Changing a minibinder against flagellar FliJ

The target is the flagellar FliJ protein from Bacillota.

Target sequence: MSKFIYRMQSILNLKYKLEEQVKMEFAAARMRLDEEEEKLRCLFERKASYEEEGRRLRGHNLNVQDILDNKNAILQMGDYIVNQKIEVRRAEDELERKRQKLQEIMQERKVQEKLREKAFEEFMKEENSAESKEVDELTSYTYGRRRR

Starting binder sequence: SKKKKKEKEEILEDVTSMLKLLVKLMKKSGDDDEDDEEIKDLLKEFIDAFGKLLEAIKNADDDDDDEVEEIMELYDKIQELFEKIGDLLLKKN

Here is the predicted structure of the unmutated complex.
């Protein structure tokens, strides 16, 4: 008979928008973690290259300065790797925070949708009751007229 | 009268829920959200309209259609303000 209008639709609409925004933030945090992990992988490759070069220097030419420079580069790579592991952990923690935020927001949206579902069920009960009452009144009026 | 009283109570619950959500969004964006003059102005309008709504509901005669219409107009204004403020808060991210 009438159109269902959910009174809290503005709240639900904002929760949908918030969920989409946080989904984008979660995706960005995933990309940031991938970037930091790639940096760490590259640092391990660079360190391995210096280690291979060091073996070549000691086996081919005995230039003391080149050997010392290579040793210092290997040590520097170790420091970079330690620092990059910290950055990977920070990105992992951020991703977990965004995951938890997204889960919370999705749960709140689901609760609001459940409330809308209940409001719709109550609306339908009222419409069905009104239709039954209207039919009963029409039936009583028509039946009484025929008797007369 | 009973139906109109129930509707007035539901309106107050809706506006309270709107305010709670706005406060939650402001906390997630940090303390600097009130530095945006547009958001600040709209929040002042929201709070002012909410105060007028509370007064209108408190004083309304349930059988006076003009007073009921005023309540519904204030509620519609609050819903518009809520959507504008919410959209701005989400853009600031």
């Amino acid at each position: 008979m009438s159109k269902f209008i959910y009174r809290m639709q503005s709240i639900l609409n904002l929760k949908y928008k918030l969920e989409e925004q946080v989904k984008m933030e979660f995706a960005a945090a995933r990309m940031r973690l991938d970037e930091e992990e790639e940096k760490l992988r590259c640092l391990f490759e660079r360190k391995a290259s210096y280690e291979e070069e060091g073996r070549r220097l000691r086996g081919h030419n005995l230039n003391v300065q080149d050997i010392l420079d290579n040793k210092n580069a290997i040590l520097q790579m170790g420091d970079y790797i330690v620092n990059q592991k910290i950055e990977v952990r920070r990105a992992e923690d951020e991703l977990e925070r965004k995951r938890q935020k997204l889960q919370e927001i999705m749960q709140e949206r689901k609760v609001q949708e459940k409330l809308r579902e209940k409001a719709f069920e109550e609306f339908m009960k009222e419409e069905n009751s009104a239709e039954s009452k209207e039919v009963d009144e029409l039936t009583s009026y028509t039946y009484g007229r025929r008797r007369r | 009268s009973k139906k109109k009283k129930k509707e007035k109570e539901e309106i107050l619950e809706d506006v309270t829920s709107m305010l709670k959500l706005l406060v939650k969004l402001m906390k997630k964006s940090g303390d600097d959200d009130e530095d945006d003059e547009e958001i600040k102005d709209l929040l002042k309008e929201f709070i002012d309209a909410f105060g007028k709504l509370l007064e209108a509901i408190k004083n309304a005669d349930d059988d006076d259609d003009d007073e009921v219409e005023e309540i519904m107009e204030l509620y519609d204004k609050i819903q518009e303000l809520f959507e504008k403020i919410g959209d701005l808060l989400l853009k600031k991210n």

None of these binders has been made or tested, and all the structures and binding effects described are computed predictions.

What consequence does D14->Q + L21->E + F82->V + E83->M in the starting binder have for predicted binding? Binding is predicted to weaken. In the starting binder, D14 forms a salt bridge with target R7, L21 rests against target L14, F82 covers target S10, I11 and L14, and E83 hydrogen-bonds to target S10. The mutant cannot be placed reliably on the target, so its contacts are unknown. Putting a charge beside a leucine and shrinking an aromatic ring to valine could both be costly, but no single change can be blamed. The starting binder remains the working design.

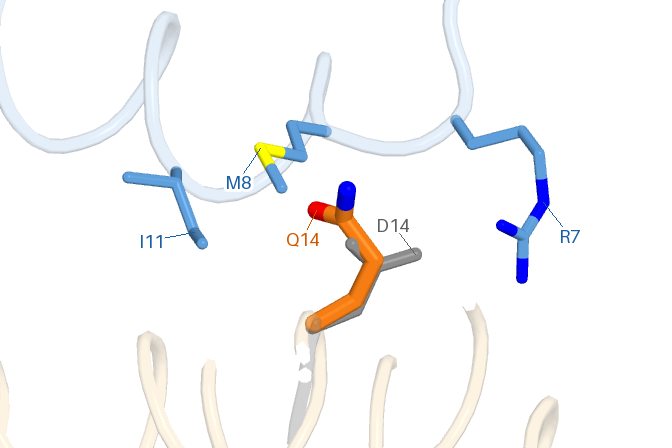
D14->Q near target R7, M8 and I11, with the mutant laid onto the earlier design's pose, the old side chain in gray, the new one in orange and target residues in blue. These views use one predicted model apiece and draw its polar contacts as dashes; the discussion ignores those that don't recur across predictions.

What is the expected affinity change for the D14->L + M18->A + F82->Y + N93->F mutant? A decrease, so the changes are dropped. Again no dependable bound structure emerges. Leucine cannot reproduce the charge pairing of binder D14 with target R7, alanine lacks the reach of binder M18 toward target I11, and tyrosine adds a polar hydroxyl to a ring lying on a largely nonpolar surface. Any of these might matter. Binder N93, in a loop at the chain's end, only grazes target Q21 and E25 to begin with.

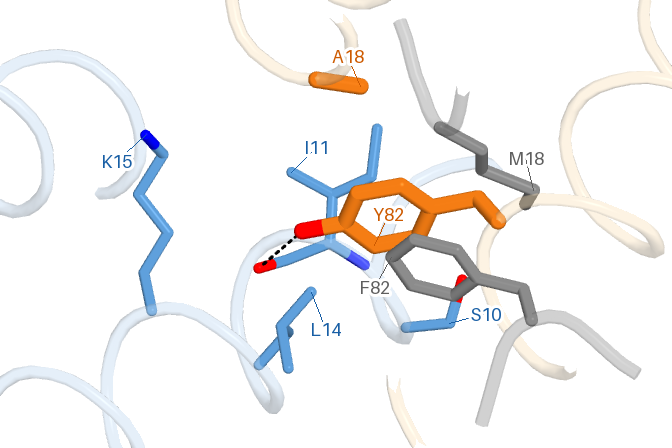
Binder changes F82->Y + M18->A with target S10, I11, L14 and K15.

Should K92->S be considered a gain-of-binding mutant? No, its predicted effect is neutral, and it is not kept. Position 92 lies at the end of the binder's fourth helix, where neither lysine nor serine makes lasting contact with the target. Nearby, binder L90 loses its packing and backbone hydrogen bond with target Q21, which suggests that these contacts contribute little.

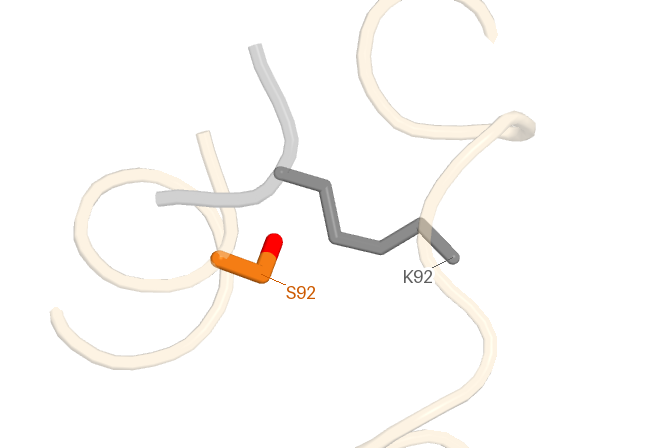
Binder change K92->S, with no target residue close enough to be drawn.

Hypothetically, would F82->H make this binder worse or better at binding the target? Worse, according to the prediction. Binder F82 projects from the fourth helix onto target S10, I11 and L14, and with histidine there the binder has no well-defined position on the target. Histidine is also a flat ring, but it is smaller and much more polar. Because this change stands alone, it points to a need for hydrophobic bulk here. The working design keeps F82.

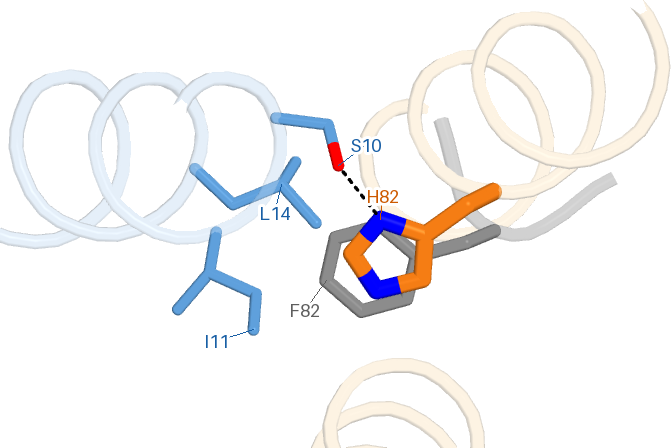
Binder change F82->H with target S10, I11 and L14.

What does L21->F + E83->Q + L90->F + N93->V do to binding? Predicted binding becomes weaker, and the mutant is set aside. In the working design, binder L21 touches target L14, while binder L90 nestles among target L14, K17, L18 and Q21. The mutant enlarges both leucines, removes the charge of binder E83 beside target S10 and makes the last residue nonpolar. A rigid ring might fit poorly at position 90, but the modelled complex is too uncertain to show which change is responsible.

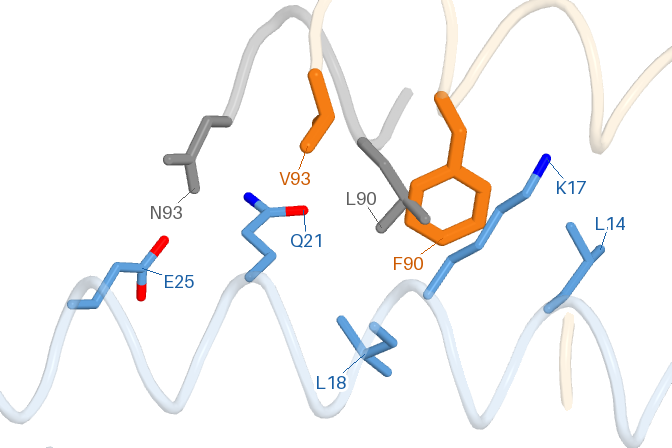
Binder changes L90->F + N93->V with target L14, K17, L18, Q21 and E25.

How is affinity expected to change with E10->L + D14->L + L25->F + K28->Q? It is expected to fall, so the working design stands. All of these positions are on the binder's first helix, where E10 and D14 form salt bridges with target R7, L25 meets target L14 and L18, and K28 leans on target K101. The mutant yields no trustworthy placement. Replacing both acids with leucine would deprive the arginine of those charge partners, a plausible cause that cannot be separated from the other changes.

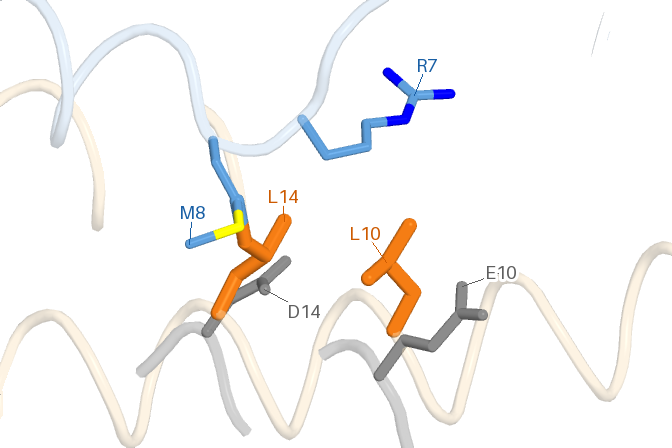
Binder changes D14->L + E10->L with target R7 and M8.

Does M18->L + L25->Y + K28->M + Q79->D count as a gain-of-binding mutant? No, it is predicted to lose binding and is discarded. The changes on the first helix reshape side chains that lie against target I11, L14, L18 and K101, whereas binder Q79, on the fourth helix, only brushes target R7 and S10. With no convincing bound arrangement for the mutant, contacts cannot explain the loss.

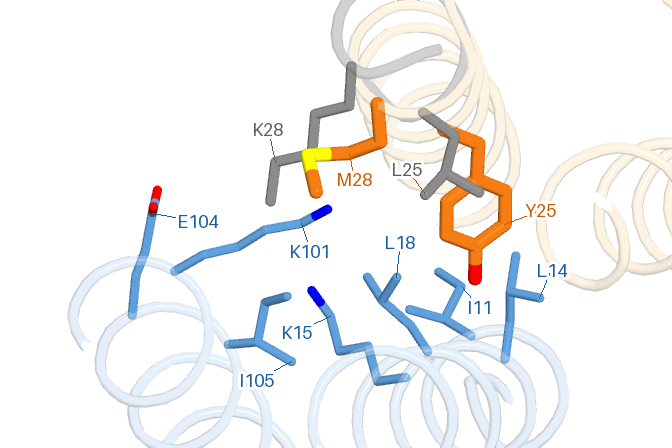
Binder changes L25->Y + K28->M laid onto the earlier design's pose, with target residues including L14, L18, K101 and E104.

Would Q79->D alone make the binder worse or better? Better, in the prediction, and this mutant becomes the working design. Where glutamine hardly engages the target, aspartate forms a hydrogen bond with target S10. A carboxylate is a good acceptor for a serine hydroxyl, which probably explains the gain, even though binder L90 stops packing against target Q21. The previous mutant's loss therefore seems to involve its changes on the first helix.

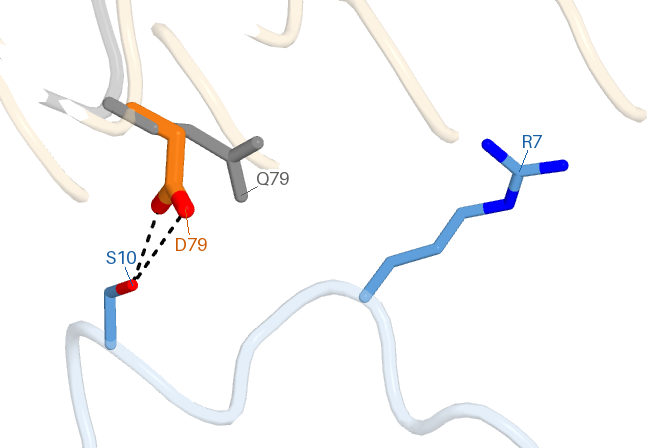
Binder change Q79->D with target R7 and S10.

What consequence does D14->A have for binding? Predicted binding becomes much stronger, and the change is carried forward. In the design carrying D79, binder D14 rests on target M8 and no longer shows its original salt bridge. Alanine sits against target R7 instead, and contacts appear elsewhere: binder K6 forms a salt bridge with target E126, binder E13 meets target M8, and binder Y75 packs against target R7. A small, helix-favoring side chain may let the surfaces settle together. Glutamine and leucine appear here only in losing combinations, which fits a preference for small size without proving it.

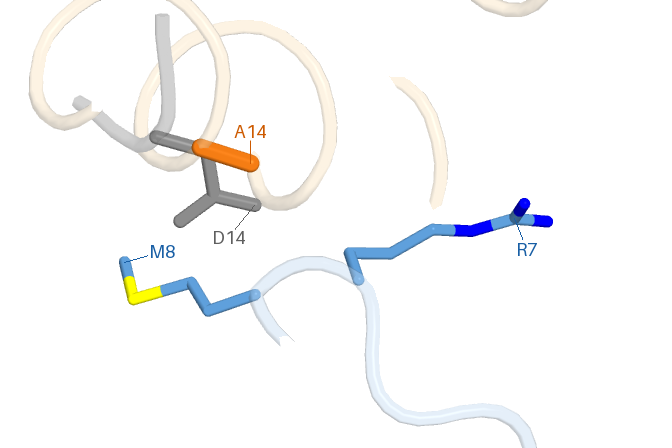
Binder change D14->A with target R7 and M8.

What is the expected affinity change for L21->F + E67->A + V68->F + M72->E? An increase, and all four changes enter the working design. Binder L21 reaches only target L14, whereas phenylalanine spreads over target L14, K15 and L18. Binder E72 makes a salt bridge with target R7, which methionine scarcely touches. Elsewhere, binder I11 gains contact with target R7 and binder L25 loses contact with target L14. Positions 67 and 68 have no stable target contact before or after, so F21 and E72 are the likelier contributors, though neither is isolated. L21->F also belongs to an earlier losing mutant, showing how little a combination reveals about each of its parts.

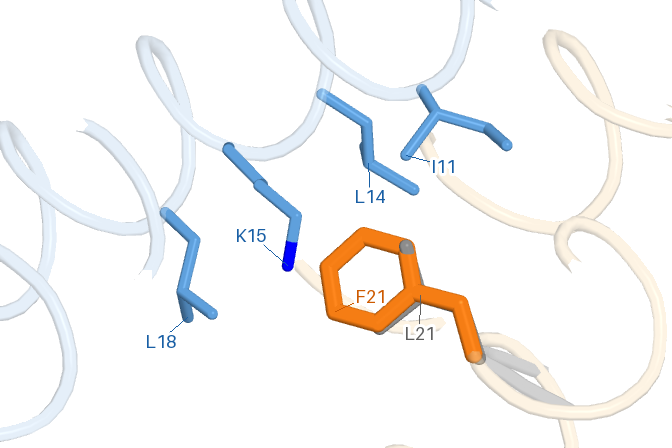
Binder change L21->F with target I11, L14, K15 and L18.

Should Y75->F be regarded as a gain-of-binding mutant? No, predicted binding is about the same, and tyrosine stays. Binder Y75, on the fourth helix, lies against target R7 and hydrogen-bonds to its backbone. Phenylalanine keeps the packing but has no hydroxyl for the bond, so that bond appears dispensable while the ring remains.

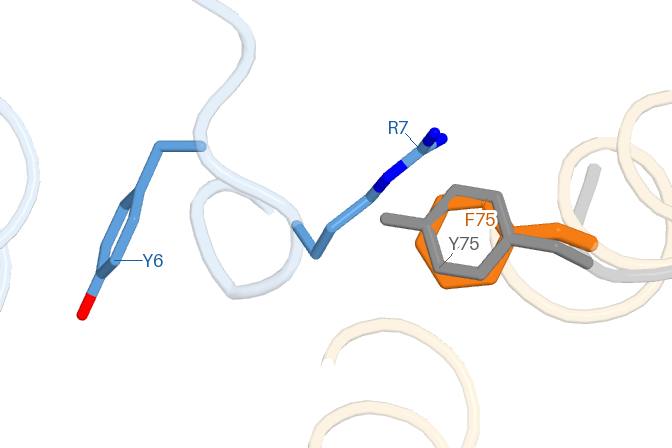
Binder change Y75->F with target Y6 and R7.

Hypothetically, would E83->M make binding worse or better? Neither, as modelled, so the change is not adopted. Binder E83 both touches target S10 and hydrogen-bonds to it, while methionine keeps only the touch. The bond may matter little because binder D79 also offers that serine a partner.

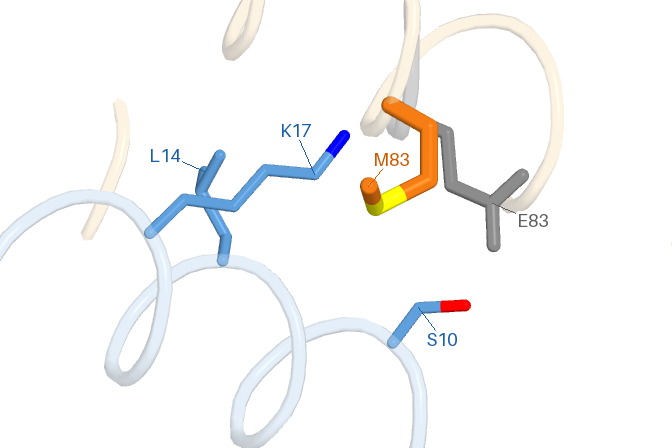
Binder change E83->M with target S10, L14 and K17.

What effect does S29->K have on binding? Essentially none is predicted, and the working design is unchanged. At this position on the binder's first helix, neither serine nor lysine holds a contact with the target, so the added charge apparently has nothing there to act on.

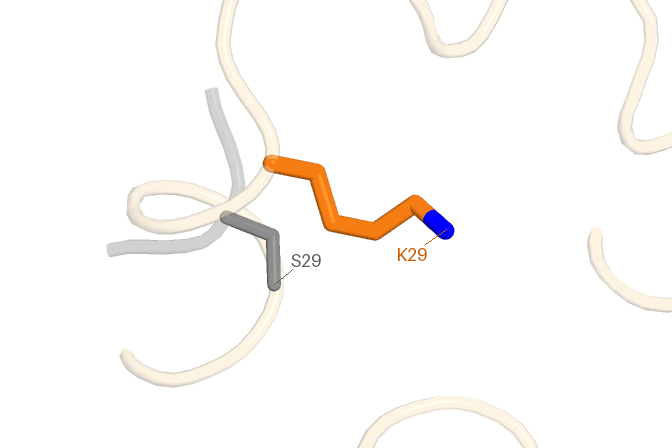
Binder change S29->K, with no target residue near enough to appear.

What change in affinity is expected for K6->E + F21->I + K24->A + E72->K? A decrease, and none of the changes is kept. Reversing the charges at binder positions 6 and 72 removes their salt bridges with target E126 and R7, respectively, and alanine at 24 gives up the bridges to target E104 and E108. Isoleucine at 21 touches target I11 in place of the L14, K15 and L18 surface covered by the ring. A new contact between binder E7 and target R7 does not make up the difference. Lost charge pairing and reduced packing are both reasonable explanations, but their shares are unknown.

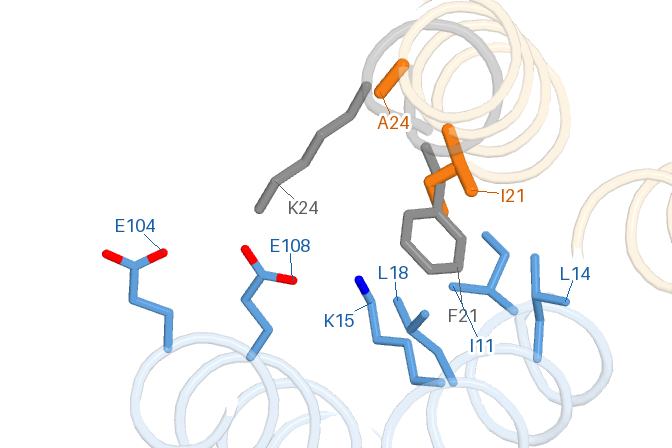
Binder changes F21->I + K24->A with target I11, L14, K15, L18, E104 and E108.

Is E83->T a gain-of-binding mutant? No, it is computed to be neutral, and glutamate stays. The shorter threonine loses the hydrogen bond to target S10 and only just reaches that residue. Together with the methionine result, this suggests that binder position 83 is tolerant despite lying at the interface.

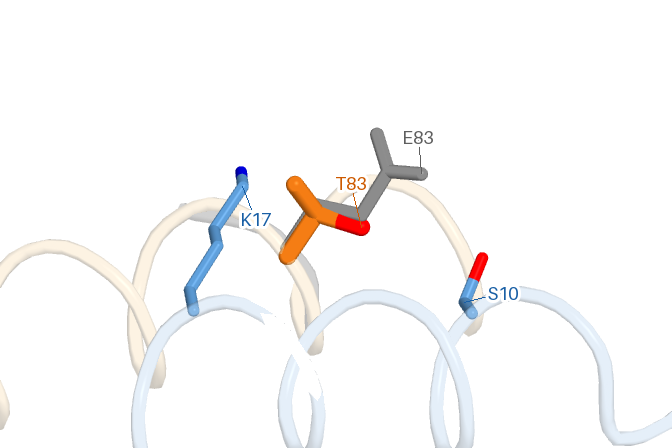
Binder change E83->T with target S10 and K17.

Would Y75->N make this binder worse or better at binding the target? Worse, by prediction, so tyrosine is retained. Asparagine makes only glancing contact with target R7, losing both the packing and the backbone hydrogen bond, and binder E83 also loses its hydrogen bond to target S10. Earlier mutants shed each of these bonds without clear cost, so the missing aromatic ring is the likeliest cause.

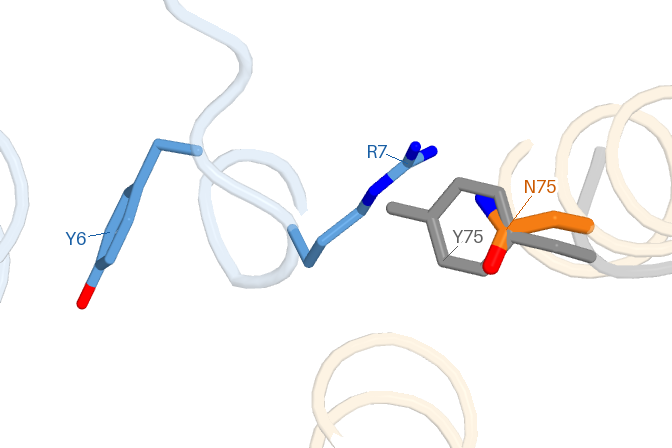
Binder change Y75->N with target Y6 and R7.

The best design overall carries D14->A + L21->F + E67->A + V68->F + M72->E + Q79->D. It is predicted to bind far better than the starting binder, and its interface is modelled with confidence.

Final binder sequence: SKKKKKEKEEILEAVTSMLKFLVKLMKKSGDDDEDDEEIKDLLKEFIDAFGKLLEAIKNADDDDDDAFEEIEELYDKIDELFEKIGDLLLKKN

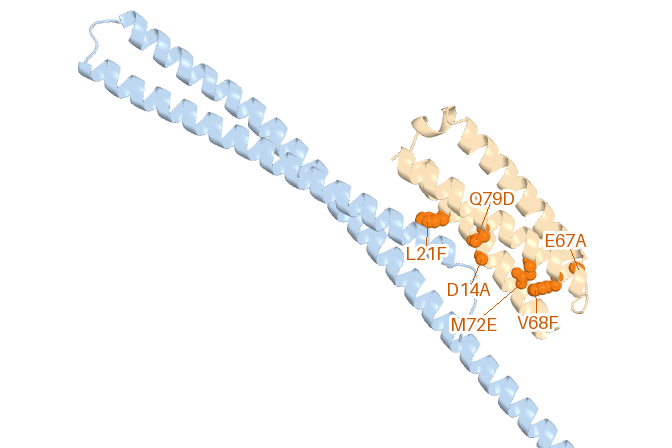
The whole final complex, with the target in pale blue, the binder in pale orange and the side chains that differ from the start as orange spheres.

The predictions favor a binder whose first and fourth helices cover target I11, L14 and L18 with hydrophobic side chains, here M18, F21, F82 and L90. Of these, F82 has the most direct support. Around target R7, they favor a small residue at binder position 14, where alanine gives the largest predicted gain, and an aromatic ring at 75, either tyrosine or phenylalanine. Target S10 is well served by aspartate at binder position 79. The favored design also pairs charges, with binder K6 meeting target E126, binder K24 meeting target E104 and E108, binder E72 meeting target R7 and binder D87 meeting target K17, although none of these pairs is tested alone.

The predictions argue against a polar ring such as histidine at binder position 82, against a small polar residue at 75 and, less certainly, against breaking several charge pairs at once. They leave room for variation at binder positions 29, 83 and 92, where the single changes tried make little difference.